A phenylalanine on a helix near the target's amino terminus sits at the heart of this binding site. The target is an ImmA/IrrE family metallo-endopeptidase from an unclassified Bifidobacterium, and the binder is a 118-residue nanobody. All structures and binding effects here are computed; none is measured.

Target sequence: MNTDLELFARNWAKVYVLPMEDGFKGAYDIERDAIYLSDRLTDVQHKCVLAHELSHARHGDCGCRNGHDAAELRADIEAARMLIDQADYMNAERCCDNPSWIASELGVTPDLILAYRCWLHDTIPNFYQNNLVD

Starting nanobody: QVQLQESGGGLVQAGGSLRLSCAASGTSISRYITGWYRQAPGKEREFVATIAGGFVAPYADSVKGRFTISRDNAKNTVYLQMNSLKPEDTAVYYCAVFSIGSDRKSYWGQGTQVTVSS

Here is the predicted structure of the unmutated complex.
Amino acid sequence: MNTDLELFARNWAKVYVLPMEDGFKGAYDIERDAIYLSDRLTDVQHKCVLAHELSHARHGDCGCRNGHDAAELRADIEAARMLIDQADYMNAERCCDNPSWIASELGVTPDLILAYRCWLHDTIPNFYQNNLVD
Amino acid sequence: QVQLQESGGGLVQAGGSLRLSCAASGTSISRYITGWYRQAPGKEREFVATIAGGFVAPYADSVKGRFTISRDNAKNTVYLQMNSLKPEDTAVYYCAVFSIGSDRKSYWGQGTQVTVSS
């Protein structure tokens, strides 16, 4: 399936959708400048994993152990900021603050909701203290 | 219904600058991949620039270094800053948005004329 996000991502890397082992979702291979995605992903997972790997492609991440956790966090934050509209997030959180429920409402994976919250906390320090929920 | 309204076109001398705006209504622009395209008389529509999230894709070679795409989510607007304009930039400029999801929906503005005189 060729999505418009796949076409956009091809500006940075080749994109392949392939059979993969159970549990494998996606990877960026810096040597081949290629993003690999499992062909078993749901539509929601596909866009989230692709946006995550696109962050690696944009930054040229090599998968080295040094800096790996920081690059993974950055990739989740960049994917979350690409896929999550702030007004939609605030409306959903006002109804229910459960991350899995919000993810379902917004059509993203729960990991991206958690990353989005991390970004809001770091860039809008009083966001969760201002009683915007409920 | 998603609607896009371009503005900022006009007549300008070669070497001049223009800033195009594309205001979206009926949706949040942040949900989309947003691009600028242009069509000169007698030619096919050509890609100029696209942006999604904080990612700006490579520009068309003919405009690289002279044009800058940007997006202001608070104003629900995407921009194209056009500097060092040349007569070959004369065209109708279109704003377009493409859904990020699997539904492959797209919406196009009506276009704004840019004319660059020598």

Numbering runs sequentially along each chain, following no antibody scheme. That phenylalanine is target Phe8, and around it gather the binder's Ile33, Thr50, Ala52, Phe55 and Ala57. Of the three binding loops, CDR1 also reaches target Asp85 and Asp88, CDR2 covers target Trp12, and CDR3 meets the target's first few residues. Each variant is made from, and compared with, the best design so far, the incumbent.

Are Phe55→Trp and Phe98→Tyr likely to make the binder stickier? Phe55 nestles among target Phe8, Trp12, Leu54, Ser55, Arg58, Glu78 and Met82, while Phe98 in CDR3 rests against target Asp4. No, the prediction is far less sticky, with no reliable binding arrangement. Tryptophan may be too bulky for that pocket, though either change could be responsible.

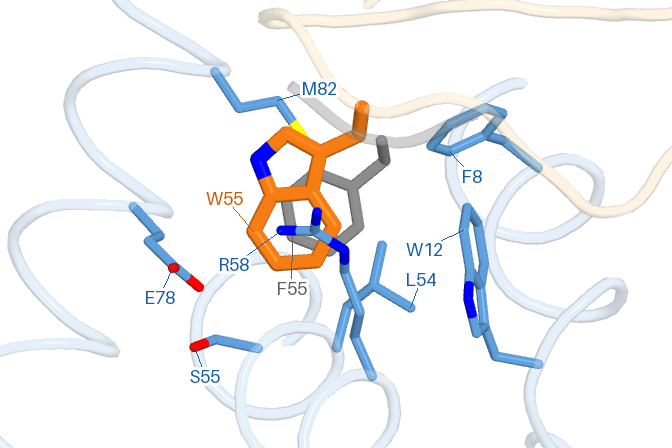
Phe55→Trp, with the old side chain gray, the new one orange, and target residues including Phe8, Trp12 and Met82 blue. Only one of the repeated predictions is pictured each time, with dashes for its possible hydrogen bonds; the discussion ignores those that don't recur across predictions.

Is Ile33→Val harmful or helpful to the complex? This CDR1 isoleucine lies against target Asp4 and Phe8. It is predicted to be very harmful, and the binder can no longer be placed with confidence. Valine is just one carbon smaller, which suggests that a close fit matters here.

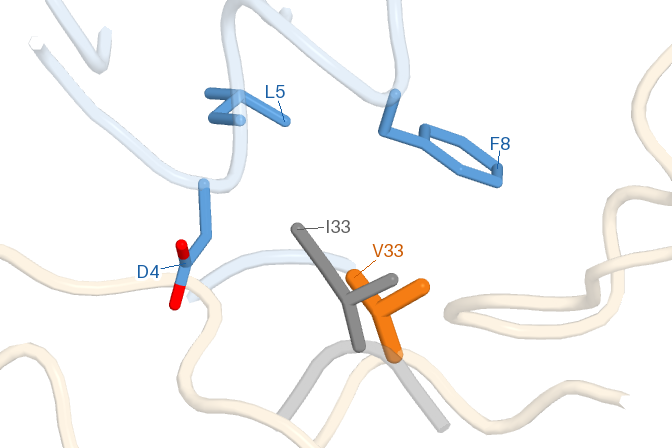
Ile33→Val beside target Asp4, Leu5 and Phe8.

How would you characterise the impact of Ile33→Pro with Lys105→Arg on the bound state? Ile33 touches target Asp4 and Phe8, whereas Lys105 in CDR3 has no consistent partner. The modelled bound state is greatly destabilised, its geometry uncertain. Proline, like valine, may lack isoleucine's reach, although its effect is not isolated.

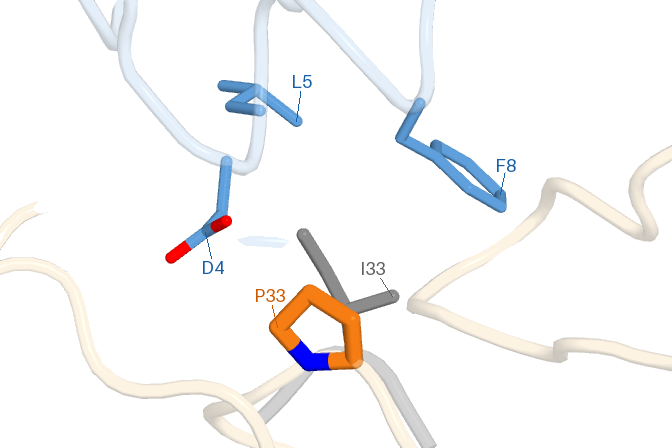
Ile33→Pro, overlaid on the incumbent's pose, near target Asp4, Leu5 and Phe8.

Would Ala57→His and Arg104→Asn give a stickier binder? Ala57 sits against target Phe8, Asn11 and Trp12; Arg104 in CDR3 forms a salt bridge with target Asp4 and hydrogen-bonds to the backbone of target Asn2. No, likely much less sticky, and no convincing complex emerges. Crowding at position 57, the loss of a charge pair, or both could explain it.

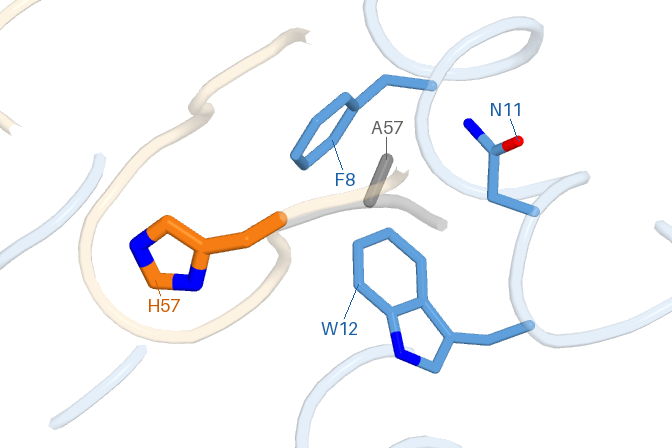
Ala57→His, overlaid on the incumbent's pose, near target Phe8, Asn11 and Trp12.

Do Val56→Pro, Ala57→Thr and Ser102→Tyr help or harm the complex? In CDR2, Val56 grazes target Trp12 and Ala57 meets target Phe8, Asn11 and Trp12; in CDR3, Ser102 hydrogen-bonds to target Asp43. They are predicted to harm it badly, leaving no dependable pose. Proline restricts the backbone and the other changes add bulk, but their effects cannot be separated.

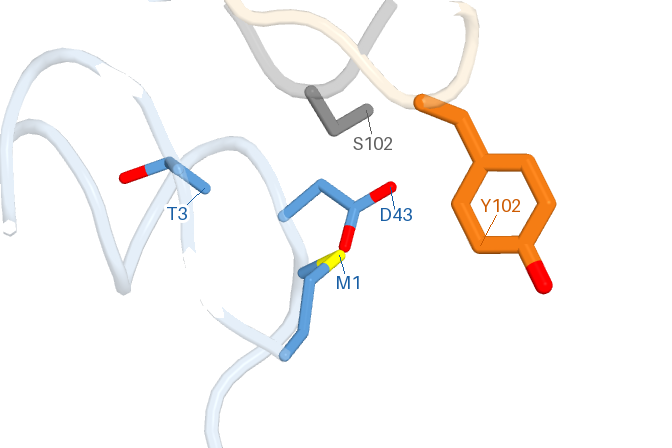
Ser102→Tyr, overlaid on the incumbent's pose, near target Met1, Thr3 and Asp43.

What do Ile51→Val and Ile100→Leu do to the bound state? Ile51 in CDR2 only brushes target Phe8, and Ile100 in CDR3 leans on target Leu5 and Leu83. The computed bound state is stabilised, and this variant becomes the incumbent. Val51 remains marginal, while Leu100 contacts target Met82 and Leu83. Leucine's branching may suit this hydrophobic patch better, though neither change is tested alone.

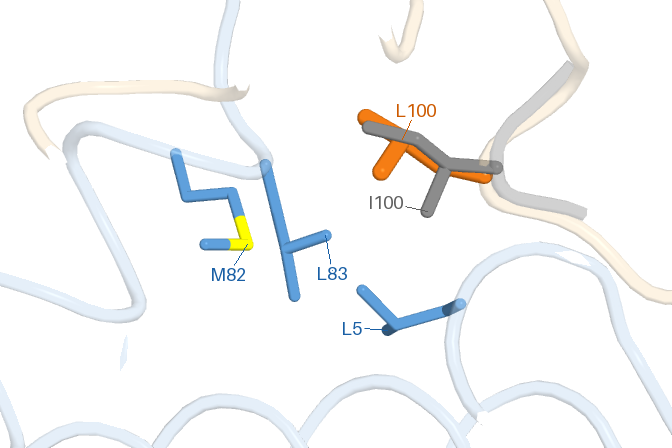
Ile100→Leu beside target Leu5, Met82 and Leu83.

Is the binder likely to be stickier with Arg31→His and Ala57→Ile? Arg31 in CDR1 pairs with the charge of target Asp88, and Ala57 now touches target Asn11 and Trp12. No, likely far less sticky, with no trustworthy placement. Mostly neutral histidine probably cannot replace the salt bridge, and isoleucine may crowd the target helix.

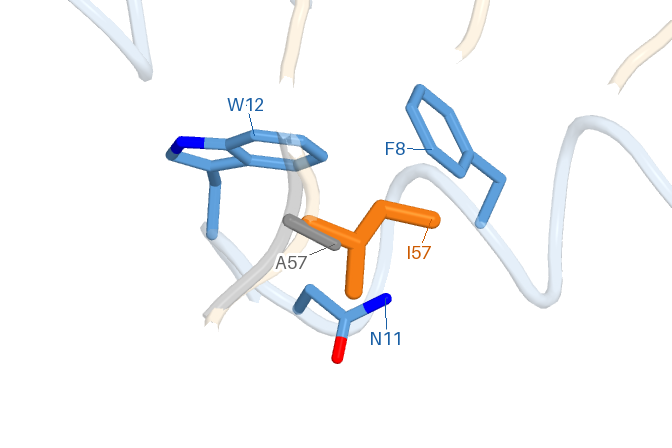
Ala57→Ile, overlaid on the incumbent's pose, near target Phe8, Asn11 and Trp12.

Is Ser28→Thr helpful or harmful? This CDR1 serine donates a hydrogen bond to target Asp85. Harmful, by prediction. Thr28 scarcely reaches that aspartate; elsewhere, binder Gly54 loses its backbone hydrogen bond to target Arg58, and binder Leu100 parts from target Met82. The added methyl group may misalign the hydroxyl and nudge the wider interface.

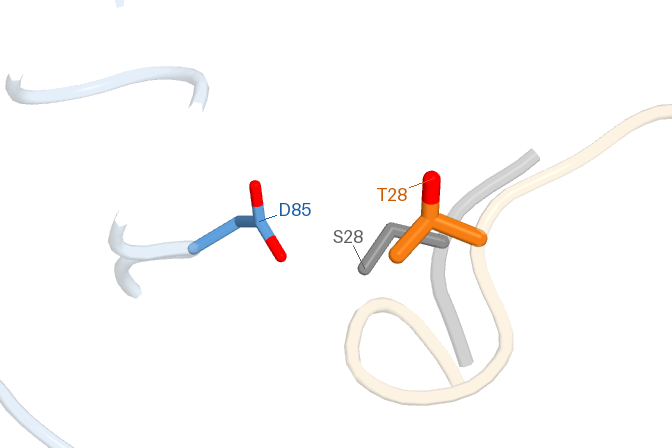
Ser28→Thr beside target Asp85.

How does the bound state respond to Ser99→Lys? This CDR3 serine makes only glancing contact with target Asp4 and Leu5. It is strongly destabilised in the model, and the pose is unresolved. A nearby aspartate might seem to invite lysine, but there is perhaps no room for so long a side chain.

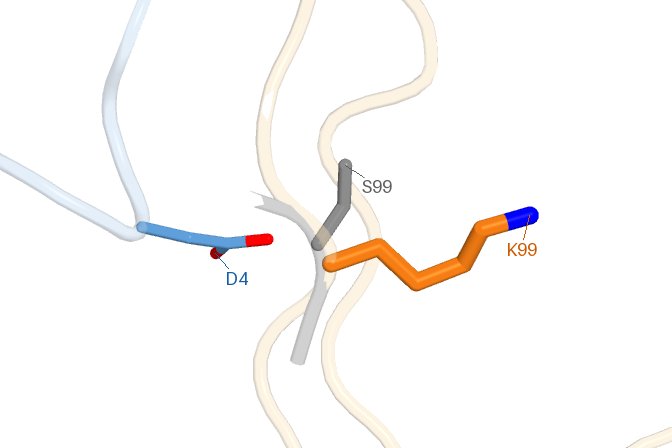
Ser99→Lys beside target Asp4.

Should Phe55→Asn make the binder stickier? The ring occupies the pocket that includes target Phe8, Trp12, Leu54 and Met82. No, the expectation is far less sticky, without a credible docking position. A small polar amide presumably cannot fill the space or bury those hydrophobic surfaces.

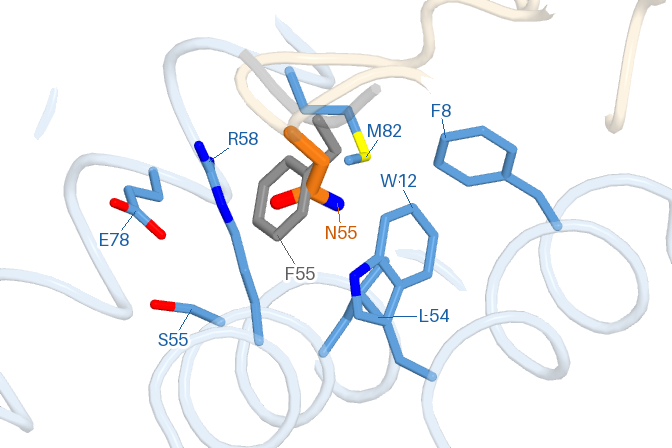
Phe55→Asn, overlaid on the incumbent's pose, among target residues including Phe8, Trp12 and Met82.

Are Gly54→Tyr, Leu100→Tyr and Ser102→Pro harmful or helpful together? The backbone of Gly54 in CDR2 bonds to target Arg58, Leu100 lies on target Met82 and Leu83, and Ser102 touches and hydrogen-bonds to target Asp43. Very helpful, the prediction says, and all three pass into a new incumbent. Tyr54 gives up the Arg58 bond but lies against target Arg81 and hydrogen-bonds to it. Tyr100 spans target Leu5, Met82 and Leu83, Pro102 stays against Asp43 without the hydrogen bond, and binder Ala57 regains target Phe8. Broader packing and a stiffer CDR3 may both contribute, but the credit belongs to the set.

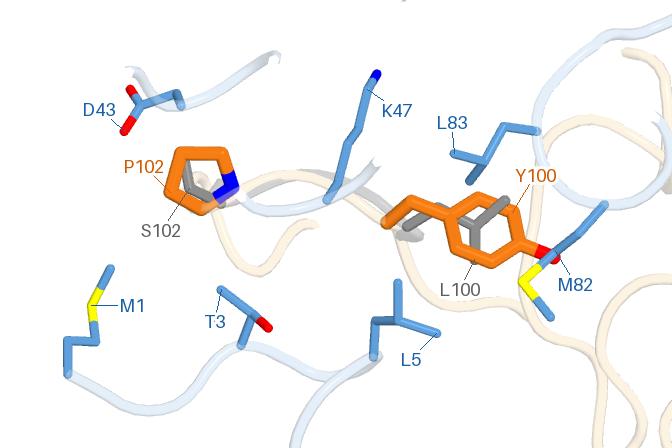
Leu100→Tyr and Ser102→Pro among target residues including Leu5, Asp43, Met82 and Leu83.

How would you describe the effect of Tyr54→Asp on the bound state? The tyrosine offers target Arg81 both packing and a hydrogen bond. The predicted bound state is stabilised, so Asp54 joins the incumbent. It forms a salt bridge with Arg81 and restores the backbone bond to target Arg58, while binder Pro102 picks up target Met1. Near these arginines, a negative charge seems worth more than a ring.

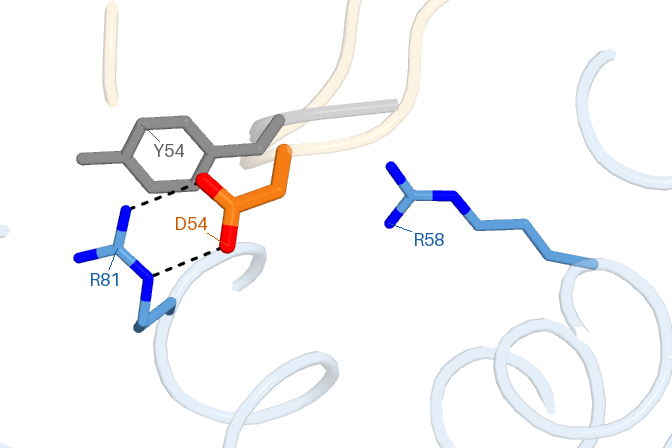
Tyr54→Asp beside target Arg58 and Arg81.

Are Asp54→Ser and Tyr100→Ile likely to add stickiness? Asp54 engages target Arg58 and Arg81; Tyr100 covers target Leu5, Met82 and Leu83 and now hydrogen-bonds to the Met82 backbone. No, the binder is likely less sticky. Ser54 keeps the backbone bond to Arg58 and adds a side-chain bond to it, and Ile100 touches target Leu5, Lys47 and Leu83. These contacts apparently do not repay the loss of the salt bridge and the hold on Met82.

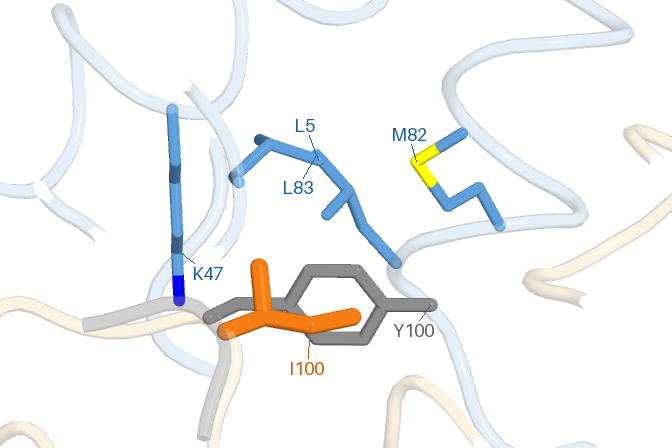
Tyr100→Ile beside target Leu5, Lys47, Met82 and Leu83.

Does the complex gain or suffer from Ala57→Lys with Pro102→Thr? Ala57 is tucked against target Phe8, Asn11 and Trp12, and Pro102 against target Met1 and Asp43. It is predicted to suffer severely, with no clear binding mode. Lysine may fit poorly beside the aromatic rings, and threonine may loosen CDR3.

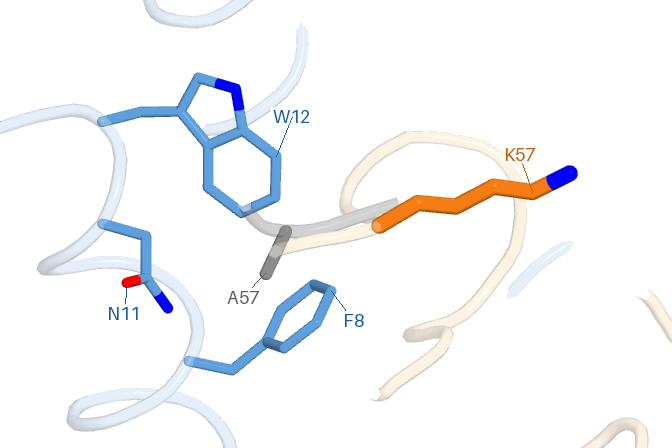
Ala57→Lys, overlaid on the incumbent's pose, near target Phe8, Asn11 and Trp12.

What impact does Thr50→Tyr have on the bound state? This CDR2 threonine rests on target Phe8. The computed bound state is greatly destabilised. Yet Tyr50 still touches Phe8, and binder Pro58 gains contact with target Trp12, so the contacts do not explain the result.

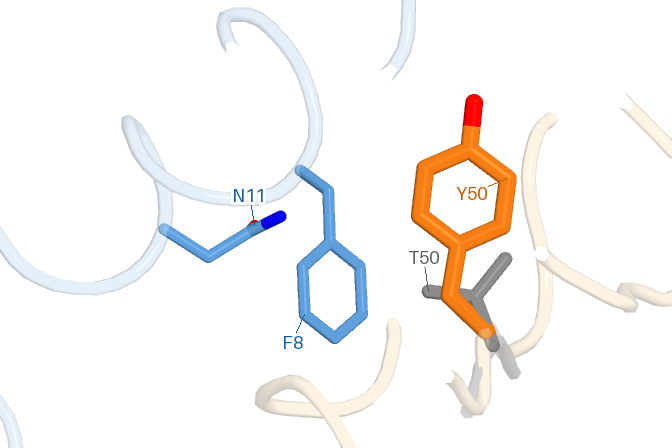
Thr50→Tyr beside target Phe8 and Asn11.

Would you expect a stickier binder from Phe55→Leu, Ala57→Leu and Pro58→Leu? Phe55 fills its pocket, Ala57 meets target Phe8, Asn11 and Trp12, and Pro58 also touches Asn11. No, likely far less sticky. The binder shifts: Leu55 lies on target Glu78, Arg81 and Met82, the backbones of Val56 and Leu57 bond to target Arg58, and Leu58 has no lasting partner. Binder Gly53 gains a backbone bond to target Met82 and binder Tyr100 reaches target Lys47, but binder Ser28, Ile33 and Ala52 lose target Asp85, Asp4 and Phe8, respectively. The gains probably cannot make up for CDR2 leaving the aromatic patch.

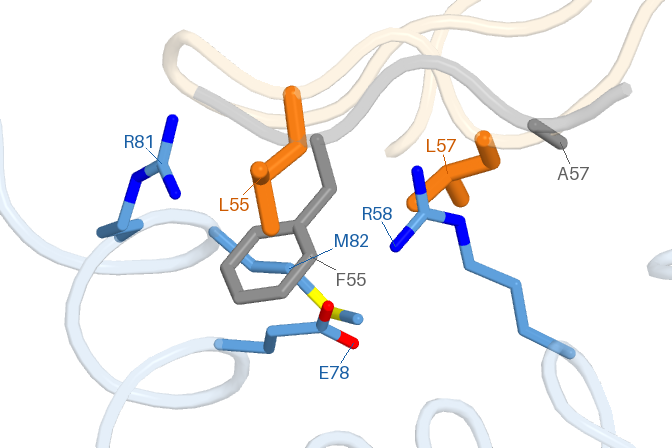
Phe55→Leu and Ala57→Leu, with the old binder overlaid on the new pose, near target Arg58, Glu78, Arg81 and Met82.

Are Ala57→Gly and Tyr100→Arg helpful or harmful? Ala57 contacts target Phe8, Asn11 and Trp12, while Tyr100 covers target Leu5, Met82 and Leu83 and bonds to the Met82 backbone. Very harmful in the prediction, which yields no reliable pose. Glycine removes a packing methyl group and arginine brings charge to a hydrophobic patch; either might be the cause.

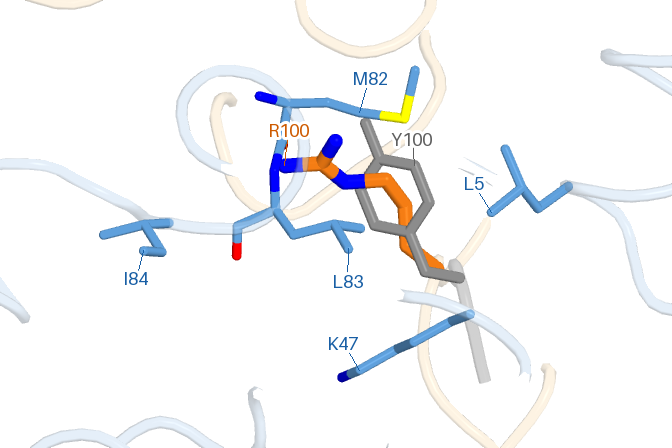
Tyr100→Arg, overlaid on the incumbent's pose, near target residues including Leu5, Lys47, Met82 and Leu83.

The best design overall carries Ile51→Val, Gly54→Asp, Ile100→Tyr and Ser102→Pro. It is predicted to bind far better than the starting nanobody, and its interface is modelled with confidence.

Final sequence: QVQLQESGGGLVQAGGSLRLSCAASGTSISRYITGWYRQAPGKEREFVATVAGDFVAPYADSVKGRFTISRDNAKNTVYLQMNSLKPEDTAVYYCAVFSYGPDRKSYWGQGTQVTVSS

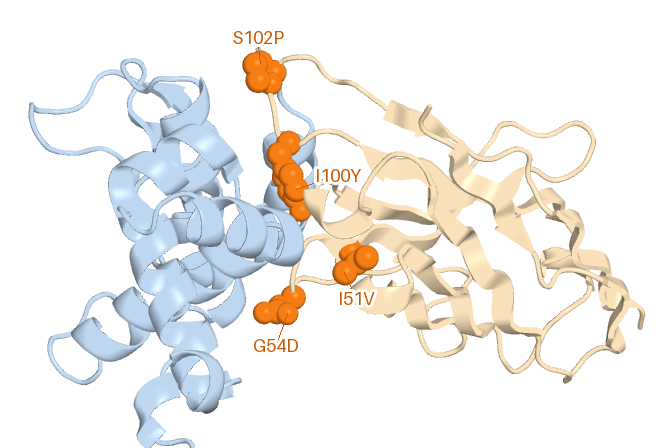
The whole final complex, with the target pale blue, the binder pale orange, and side chains that differ from the start as orange spheres.

So what does this target want? The predictions favor a close hydrophobic fit around target Phe8 and Trp12, supplied by binder Phe55 and Ile33 with compact Thr50, Ala52 and Ala57. They favor an acid at binder position 54, facing target Arg81. In CDR3 they favor Tyr100 across target Leu5, Met82 and Leu83, along with Pro102, although neither is tested alone. Polar contacts complete the interface: binder Ser28 and Ser30 bond to target Asp85, and binder Arg31 and Arg104 pair with target Asp88 and Asp4, respectively.

And what should a binder avoid? The predictions disfavor trimming Ile33, a small polar residue at 55, threonine at 28, tyrosine at 50 and lysine at 99. Every variant that replaces Ala57 also fares far worse, always alongside other changes, so alanine is the prudent choice there rather than a proven requirement.